Researcher: The target is tRNA (guanosine(18)-2'-O)-methyltransferase from Escherichia coli.

Target sequence: MNPTRYARICEMLARRQPDLTVCMEQVHKPHNVSAIIRTADAVGVHEVHAVWPGSRMRTMASAAAGSNSWVQVKTHRTIGDAVAHLKGQGMQILATHLSDNAVDFREIDYTRPTCILMGQEKTGITQEALALADQDIIIPMIGMVQSLNVSVASALILYEAQRQRQNAGMYLRENSMLPEAEQQRLLFEGGYPVLAKVAKRKGLPYPHVNQQGEIEADADWWATMQAAG

Starting nanobody: DVQLVESGGGLVQAGGSLRLSCAASGFTIIDYLMYWGRQAPGKGREWVSGILANTDKTYYADSVKGRFTISRDNAKNTLYLQMNNLKPEDTALYYCARGVKGKPFDDYWGQGTQVTVSS

In silico complex, binder last:
């Protein structure tokens, strides 16, 4: 890849916030899922989480993975599995839900590891998910509406998190917080998207991308890549 | 008043087992999300396992899934953590907590119980 693109990808990797994420519990309208993932990328989220009904899991996971190449989509069989995974990573779990214990979303410290839990468009967050959440949050509404579209709500919350993290200097890091393997994956997929699609289809490992943005691959790798089919 | 008293920690060799207990008083544990956390030296708190209020649904962090089992005895008002196939990275102060939404100061953890896993 050219040096300008290499530098831009490295800059994005340094700004990634792997301790900020969204978990979508049965958000299943494609435009809402796409908008949430796009907003997550915009604020430096590395990975989002989703729970869909088993009958829709494969279709929704495929559509979500295709909507943005910079954000990984991780699926879970149940909301309990998703929340246990995220709590094990040290995440505070915030549920968008009106309750006596709810606080204004702007009162949360988003500089800490944080998962924003979003529910289904019409029915909201399940009782199991609410019981597992650490804190309920609300977006205060002064007008006549009682709720916002799920992708709009997620954008407001993610950009408050972005504001706090920017003010705390969390986007000024010289080095990425991502593991080296994840950095290399994004360098190859982002810098060589055609080769990445072919390598994935053929079951080939991704080669190393060096400091000049060049692929380090052996002759056998290239022979397989160049073979028909 | 709310009290949680952890016990059952100790020194154990890698591959060994321990059973932790958390005796609760001042409230009924079945009515709350109950969980175990741990804190290794020089590290932040790590959530380990939980059991949902009024159900038998249990949850585990990836690092302990398949090795640890959470349970409760409602008659004794006691929470348990059965820890099998222990590893040196499981070395930590283990504490139990009552999950109260929106009240982080009600996440009481007492002195905890030390678990040390030697190789």
């Amino acid at each position: 890849m050219n040096p300008t693109r290499y530098a831009r990808i490295c800059e994005m990797l340094a700004r990634r916030q792997p301790d900020l994420t969204v978990c979508m519990e049965q958000v299943h309208k494609p435009h809402n899922v796409s908008a949430i993932i796009r907003t997550a990328d915009a604020v430096g989220v590395h990975e989002v989480h989703a729970v869909w009904p088993g009958s829709r899991m494969r279709t929704m996971a495929s559509a979500a993975a295709g909507s943005n190449s910079w954000v990984q989509v991780k699926t879970h069989r149940t909301i309990g599995d998703a929340v246990a995974h995220l709590k094990g990573q040290g995440m505070q779990i915030l549920a968008t839900h009106l309750s006596d214990n709810a606080v204004d979303f702007r009162e949360i410290d988003y500089t800490r590891p944080t998962c924003i839990l979003m529910g289904q468009e019409k029915t909201g967050i399940t009782q199991e998910a609410l019981a597992l959440a650490d804190q309920d949050i609300i977006i205060p509404m002064i007008g006549m509406v009682q709720s916002l579209n799920v992708s709009v709500a997620s954008a407001l919350i993610l950009y408050e998190a972005q504001r706090q993290r920017q003010n705390a200097g969390m986007y000024l890091r010289e080095n990425s917080m991502l593991p080296e393997a994840e950095q290399q994956r994004l360098l190859f997929e982002g810098g060589y998207p055609v080769l990445a699609k072919v390598a994935k289809r053929k079951g080939l490992p991704y080669p190393h991308v060096n400091q000049q943005g060049e692929i380090e691959a052996d002759a056998d790798w290239w022979a397989t890549m160049q073979a028909a089919g | 008043d709310v009290q949680l008293v952890e016990s059952g920690g100790g020194l154990v060799q890698a591959g060994g087992s321990l059973r932790l207990s958390c005796a609760a008083s001042g409230f009924t544990i079945i009515d709350y999300l109950m969980y175990w956390g741990r804190q290794a030296p020089g590290k932040g708190r790590e959530w380990v396992s939980g059991i949902l209020a009024n159900t038998d649904k249990t949850y585990y962090a990836d690092s302990v899934k398949g090795r640890f089992t959470i349970s409760r005895d409602n008659a004794k008002n006691t929470l348990y953590l059965q820890m099998n196939n222990l590893k040196p990275e499981d070395t930590a102060l283990y504490y139990c907590a009552r999950g109260v939404k929106g009240k982080p100061f009600d996440d009481y953890w007492g002195q905890g119980t030390q678990v040390t896993v030697s190789s």

Modeller: All structures and binding effects here are computed predictions, untested by experiment.

Researcher: Numbering each chain sequentially, what does K101E in the binder's CDR3 do?

Modeller: The modelled interaction gets much weaker. K101 forms a salt bridge with target D136, hydrogen-bonds to the L130 backbone and lies against A133 and Q135. Glutamate yields no reliable pose, plausibly because its negative charge suits neither the aspartate nor backbone oxygens.

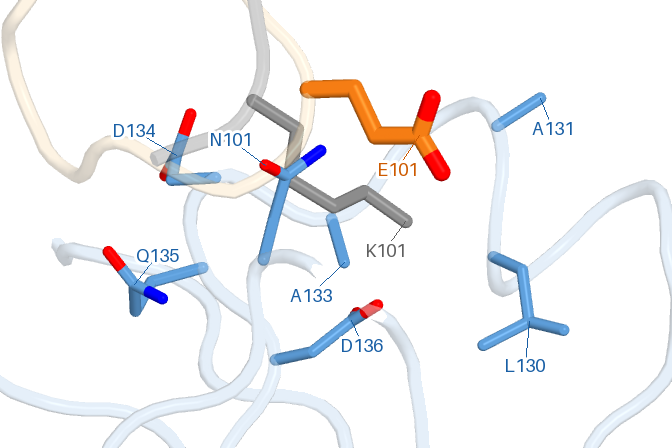
K101E, with the old side chain gray, the new one orange, and target residues including L130, A133 and D136 blue. Throughout, dashed lines are the polar contacts of just the one model drawn; the discussion ignores those that don't recur across predictions.

Researcher: What about T58A in CDR2?

Modeller: It weakens the modelled interaction. Neither side chain touches the target steadily, so the effect may be indirect. Binder L33 and K101 lose packing against target L132 and A133, though contacts appear at E128 and Q92.

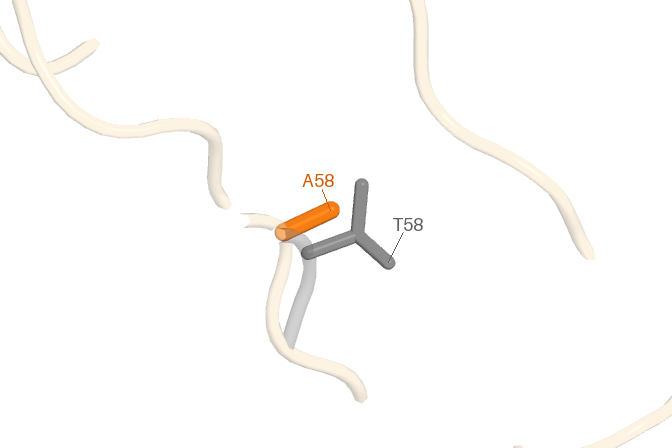
T58A, with no target residue near enough to draw.

Researcher: And next door, Y59H?

Modeller: The predicted interaction becomes far weaker. Tyrosine rests against target G80 and L132 and hydrogen-bonds to E128. Histidine leaves the binder's placement uncertain; its shorter, more polar side chain probably cannot do both jobs.

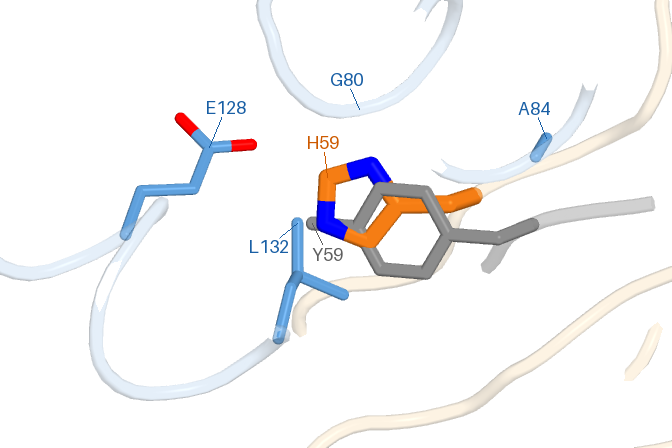
Y59H beside target G80, A84, E128 and L132.

Researcher: How does K57Y, also in CDR2, fare?

Modeller: A much weaker modelled interaction results. K57 makes a salt bridge with target E128, and tyrosine gives no dependable pose. Losing the positive charge opposite this acidic helix residue is a likely cause.

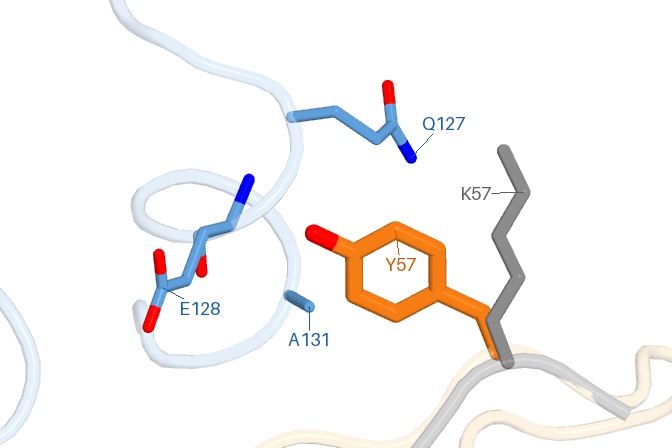
K57Y near target Q127, E128 and A131, with the old binder overlaid on the new pose.

Researcher: What happens with N54G in the same loop?

Modeller: The modelled interaction weakens. Neither residue has a steady target contact. Packing shifts much as with T58A, with binder L33 leaving target L132 and binder F105 reaching target Q92 and, this time, R112. Glycine may loosen the loop, but the contacts leave the cause open.

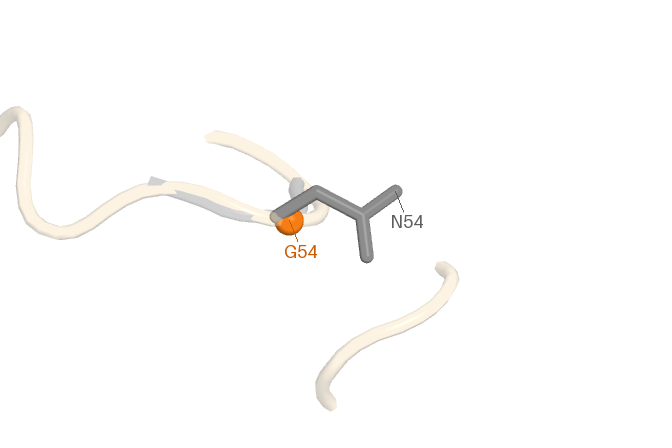
N54G, with no target residue within drawing distance.

Researcher: And K57R?

Modeller: The predicted interaction is weaker, though less severely than with tyrosine. Arginine keeps the salt bridge to target E128 and adds packing there, while binder L33 and K101 lose some of theirs. Charge therefore seems only part of the requirement, with lysine's slimmer tip perhaps fitting better.

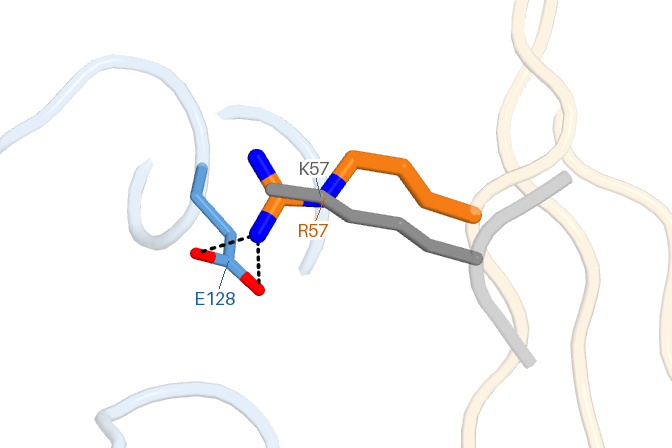
K57R beside target E128.

Researcher: Back in CDR3, what does K101V do?

Modeller: It makes the modelled interaction far weaker, with no trustworthy pose. Valine cannot reproduce lysine's bonds to target D136 and the L130 backbone. Since neutral and acidic replacements both do badly, repulsion alone seems insufficient; lysine's reach and amino group probably matter.

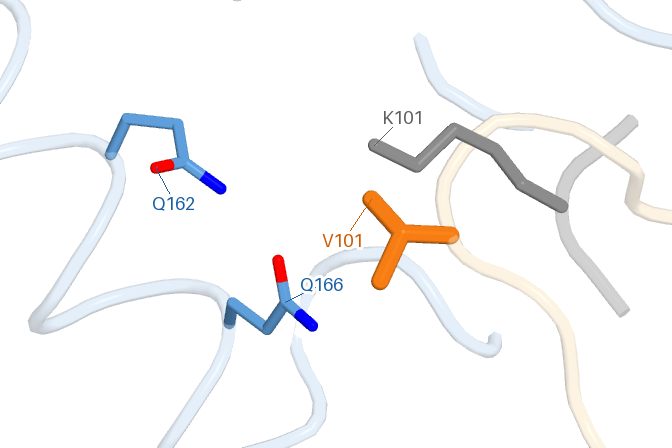
K101V with target Q162 and Q166, the old binder overlaid on the new pose.

Researcher: What about its neighbour, G102Y?

Modeller: The modelled interaction gets weaker. Tyrosine retains glycine's backbone-to-backbone hydrogen bond with target D134, lies against target N101, Q135 and D136, and hydrogen-bonds to D136. However, binder L33 and K101 lose packing. The extra contacts may come at the cost of a loop shape that favors glycine. The starting design remains the current lead.

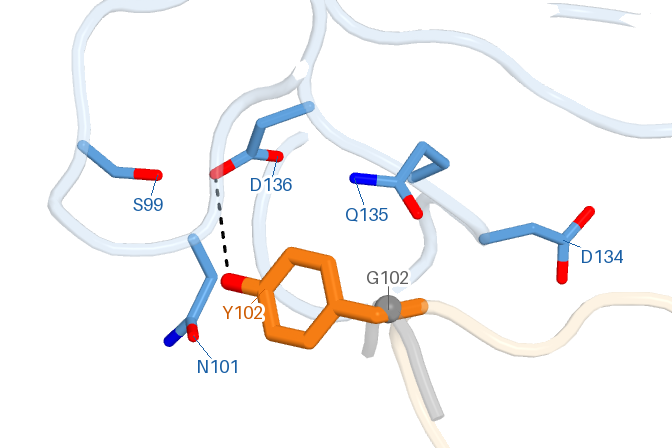
G102Y among target S99, N101, D134, Q135 and D136.

Researcher: How does G99Q in CDR3 turn out?

Modeller: The modelled interaction becomes slightly stronger, making this the current lead. Glycine has no steady contact, whereas glutamine hydrogen-bonds to target D134 and the backbone of L132 and A133, where a helix gives way to a loop. Binder K101 gains a bond to the target A131 backbone but loses its D136 salt bridge, and binder D62 loses its bond to target H85. That trade may explain the small gain.

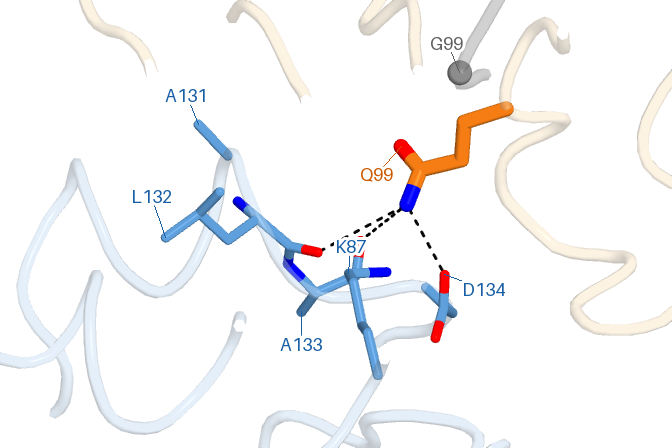
G99Q near target K87, L132, A133 and D134.

Researcher: What if that position then takes Q99I?

Modeller: The predicted interaction weakens, so glutamine stays. Isoleucine only grazes target A133 and D134, and its hydrocarbon side chain cannot replace the hydrogen bonds. This spot appears to reward polar groups over bulk alone.

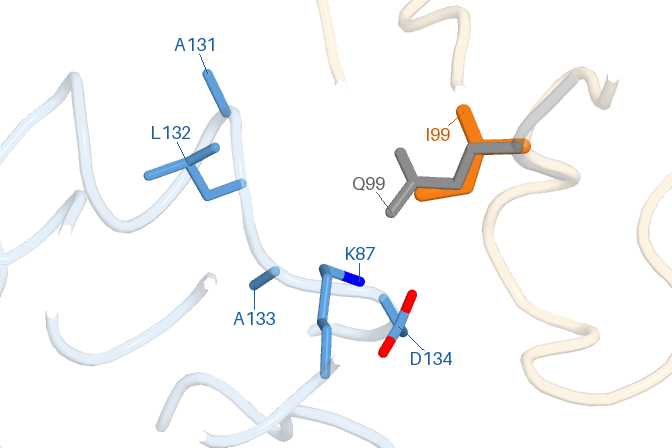
Q99I near target K87, L132, A133 and D134.

Researcher: What does the round with I30N in CDR1 give?

Modeller: A stronger modelled interaction, and the swap joins G99Q in the current lead. Neither residue contacts the target steadily, and binder Q99 even loses its bond to the target L132 backbone. The contacts do not explain this gain.

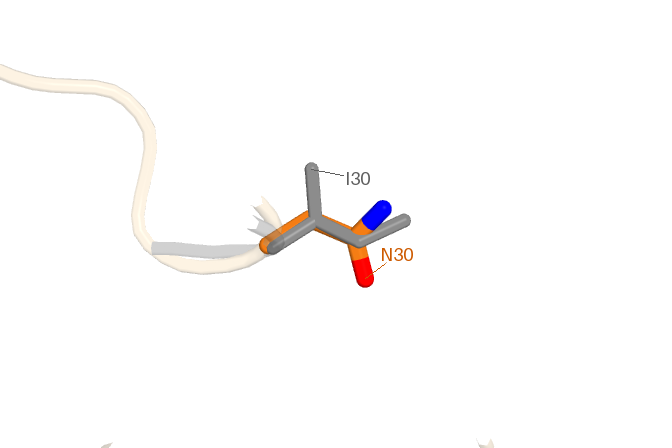
I30N, with no target residue close enough to show.

Researcher: And D106N in CDR3?

Modeller: The modelled interaction strengthens, so this swap is carried forward too. Neither residue has a steady partner on the target. Removing a negative charge could help a loop that binds near target D134 and D136, but that is only an inference.

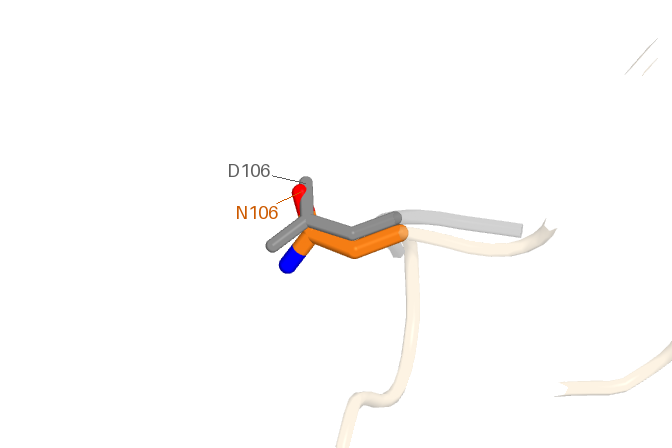
D106N, with no target residue near enough to draw.

Researcher: What comes of Q99P?

Modeller: The predicted interaction gets weaker. In the current lead, Q99 bonds to target D134 and the backbone of A133 and, once again, L132. Proline loses all of these and may also constrain the loop. Binder K101 regains its salt bridge with target D136, but binder R45 approaches the like-charged target R112. Glutamine is retained.

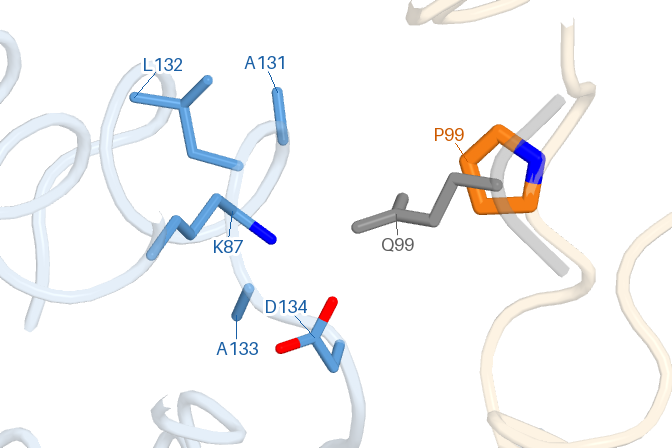
Q99P near target K87, L132, A133 and D134.

Researcher: How about F105Y in CDR3?

Modeller: The modelled interaction is essentially unchanged, and phenylalanine stays. Its ring rests against target Q92 and R112, whereas tyrosine hydrogen-bonds to Q92 and leans on Q135. Binder Q99 trades target D134 for K87, and binder K101 loses bonds to the target backbone. Gains and losses seem to cancel.

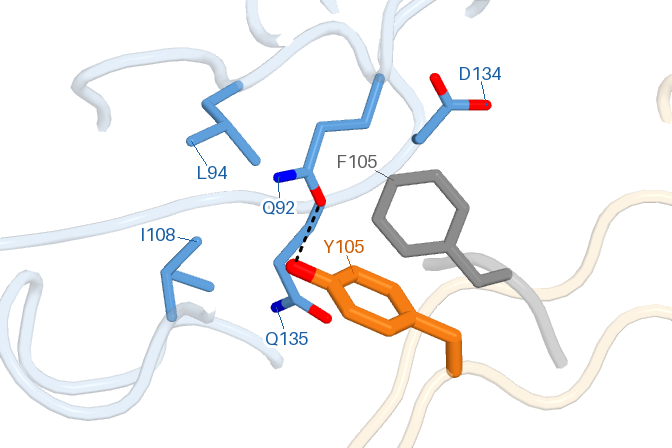
F105Y near target Q92, D134 and Q135, with the old binder overlaid on the new pose.

Researcher: And L33M in CDR1?

Modeller: The predicted interaction stays about level, so the current lead keeps leucine. Both side chains only brush target A131 and L132, which may explain the tolerance, although some CDR3 hydrogen bonds are lost or rearranged.

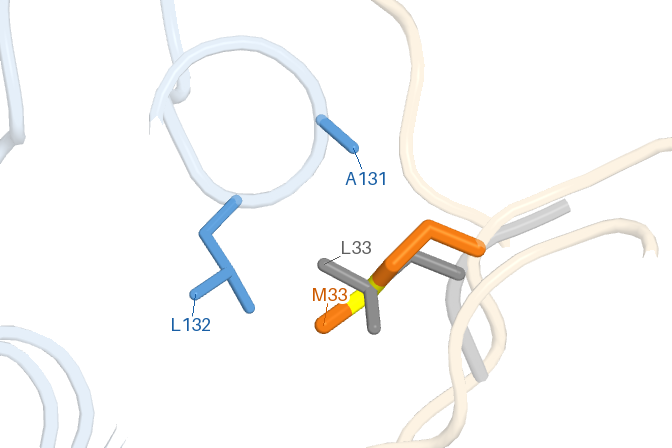
L33M beside target A131 and L132.

Researcher: Which design comes out best overall?

Modeller: The one combining I30N, G99Q and D106N. Its modelled interaction is much stronger than the starting design's, and its interface is confidently predicted.

Its sequence: DVQLVESGGGLVQAGGSLRLSCAASGFTINDYLMYWGRQAPGKGREWVSGILANTDKTYYADSVKGRFTISRDNAKNTLYLQMNNLKPEDTALYYCARQVKGKPFNDYWGQGTQVTVSS

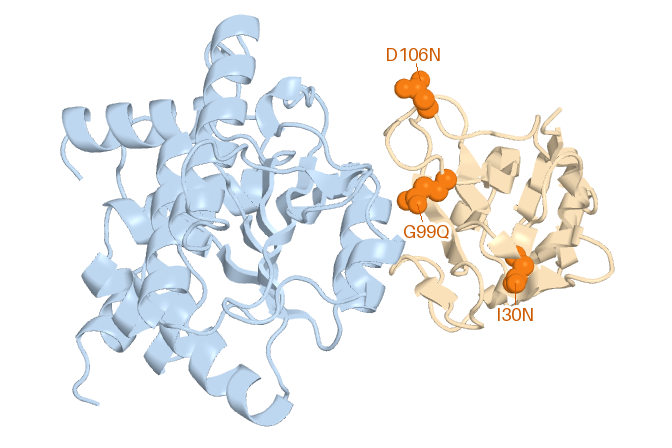
The final complex, with the target pale blue, the binder pale orange, and the I30N, G99Q and D106N side chains as orange spheres.

Researcher: So what does this target want from a binder?

Modeller: Against the target's helices, the predictions favor aromatic and aliphatic packing: binder W47 on target A84 and K87, L52 on A131 and L132, and Y59 on G80, E128 and L132. Charged residues accompany them, with binder K57 pairing with target E128, K65 with D81, and D62 hydrogen-bonding to H85. Among these, only K57 and Y59 are probed by swaps.

Along target L130 to D134, they favor hydrogen bonds, largely to the backbone, from a glutamine at binder position 99, a lysine at 101 and a glycine at 102. Binder P104 and an aromatic ring at 105 cover target Q92. Asparagine is preferred at binder positions 30 and 106, without steady contact.

The predictions argue against glutamate or valine at 101, tyrosine or even arginine at 57, histidine at 59, isoleucine or proline at 99, and a bulky ring at 102. They also favor keeping binder N54 and T58, although neither holds the target directly.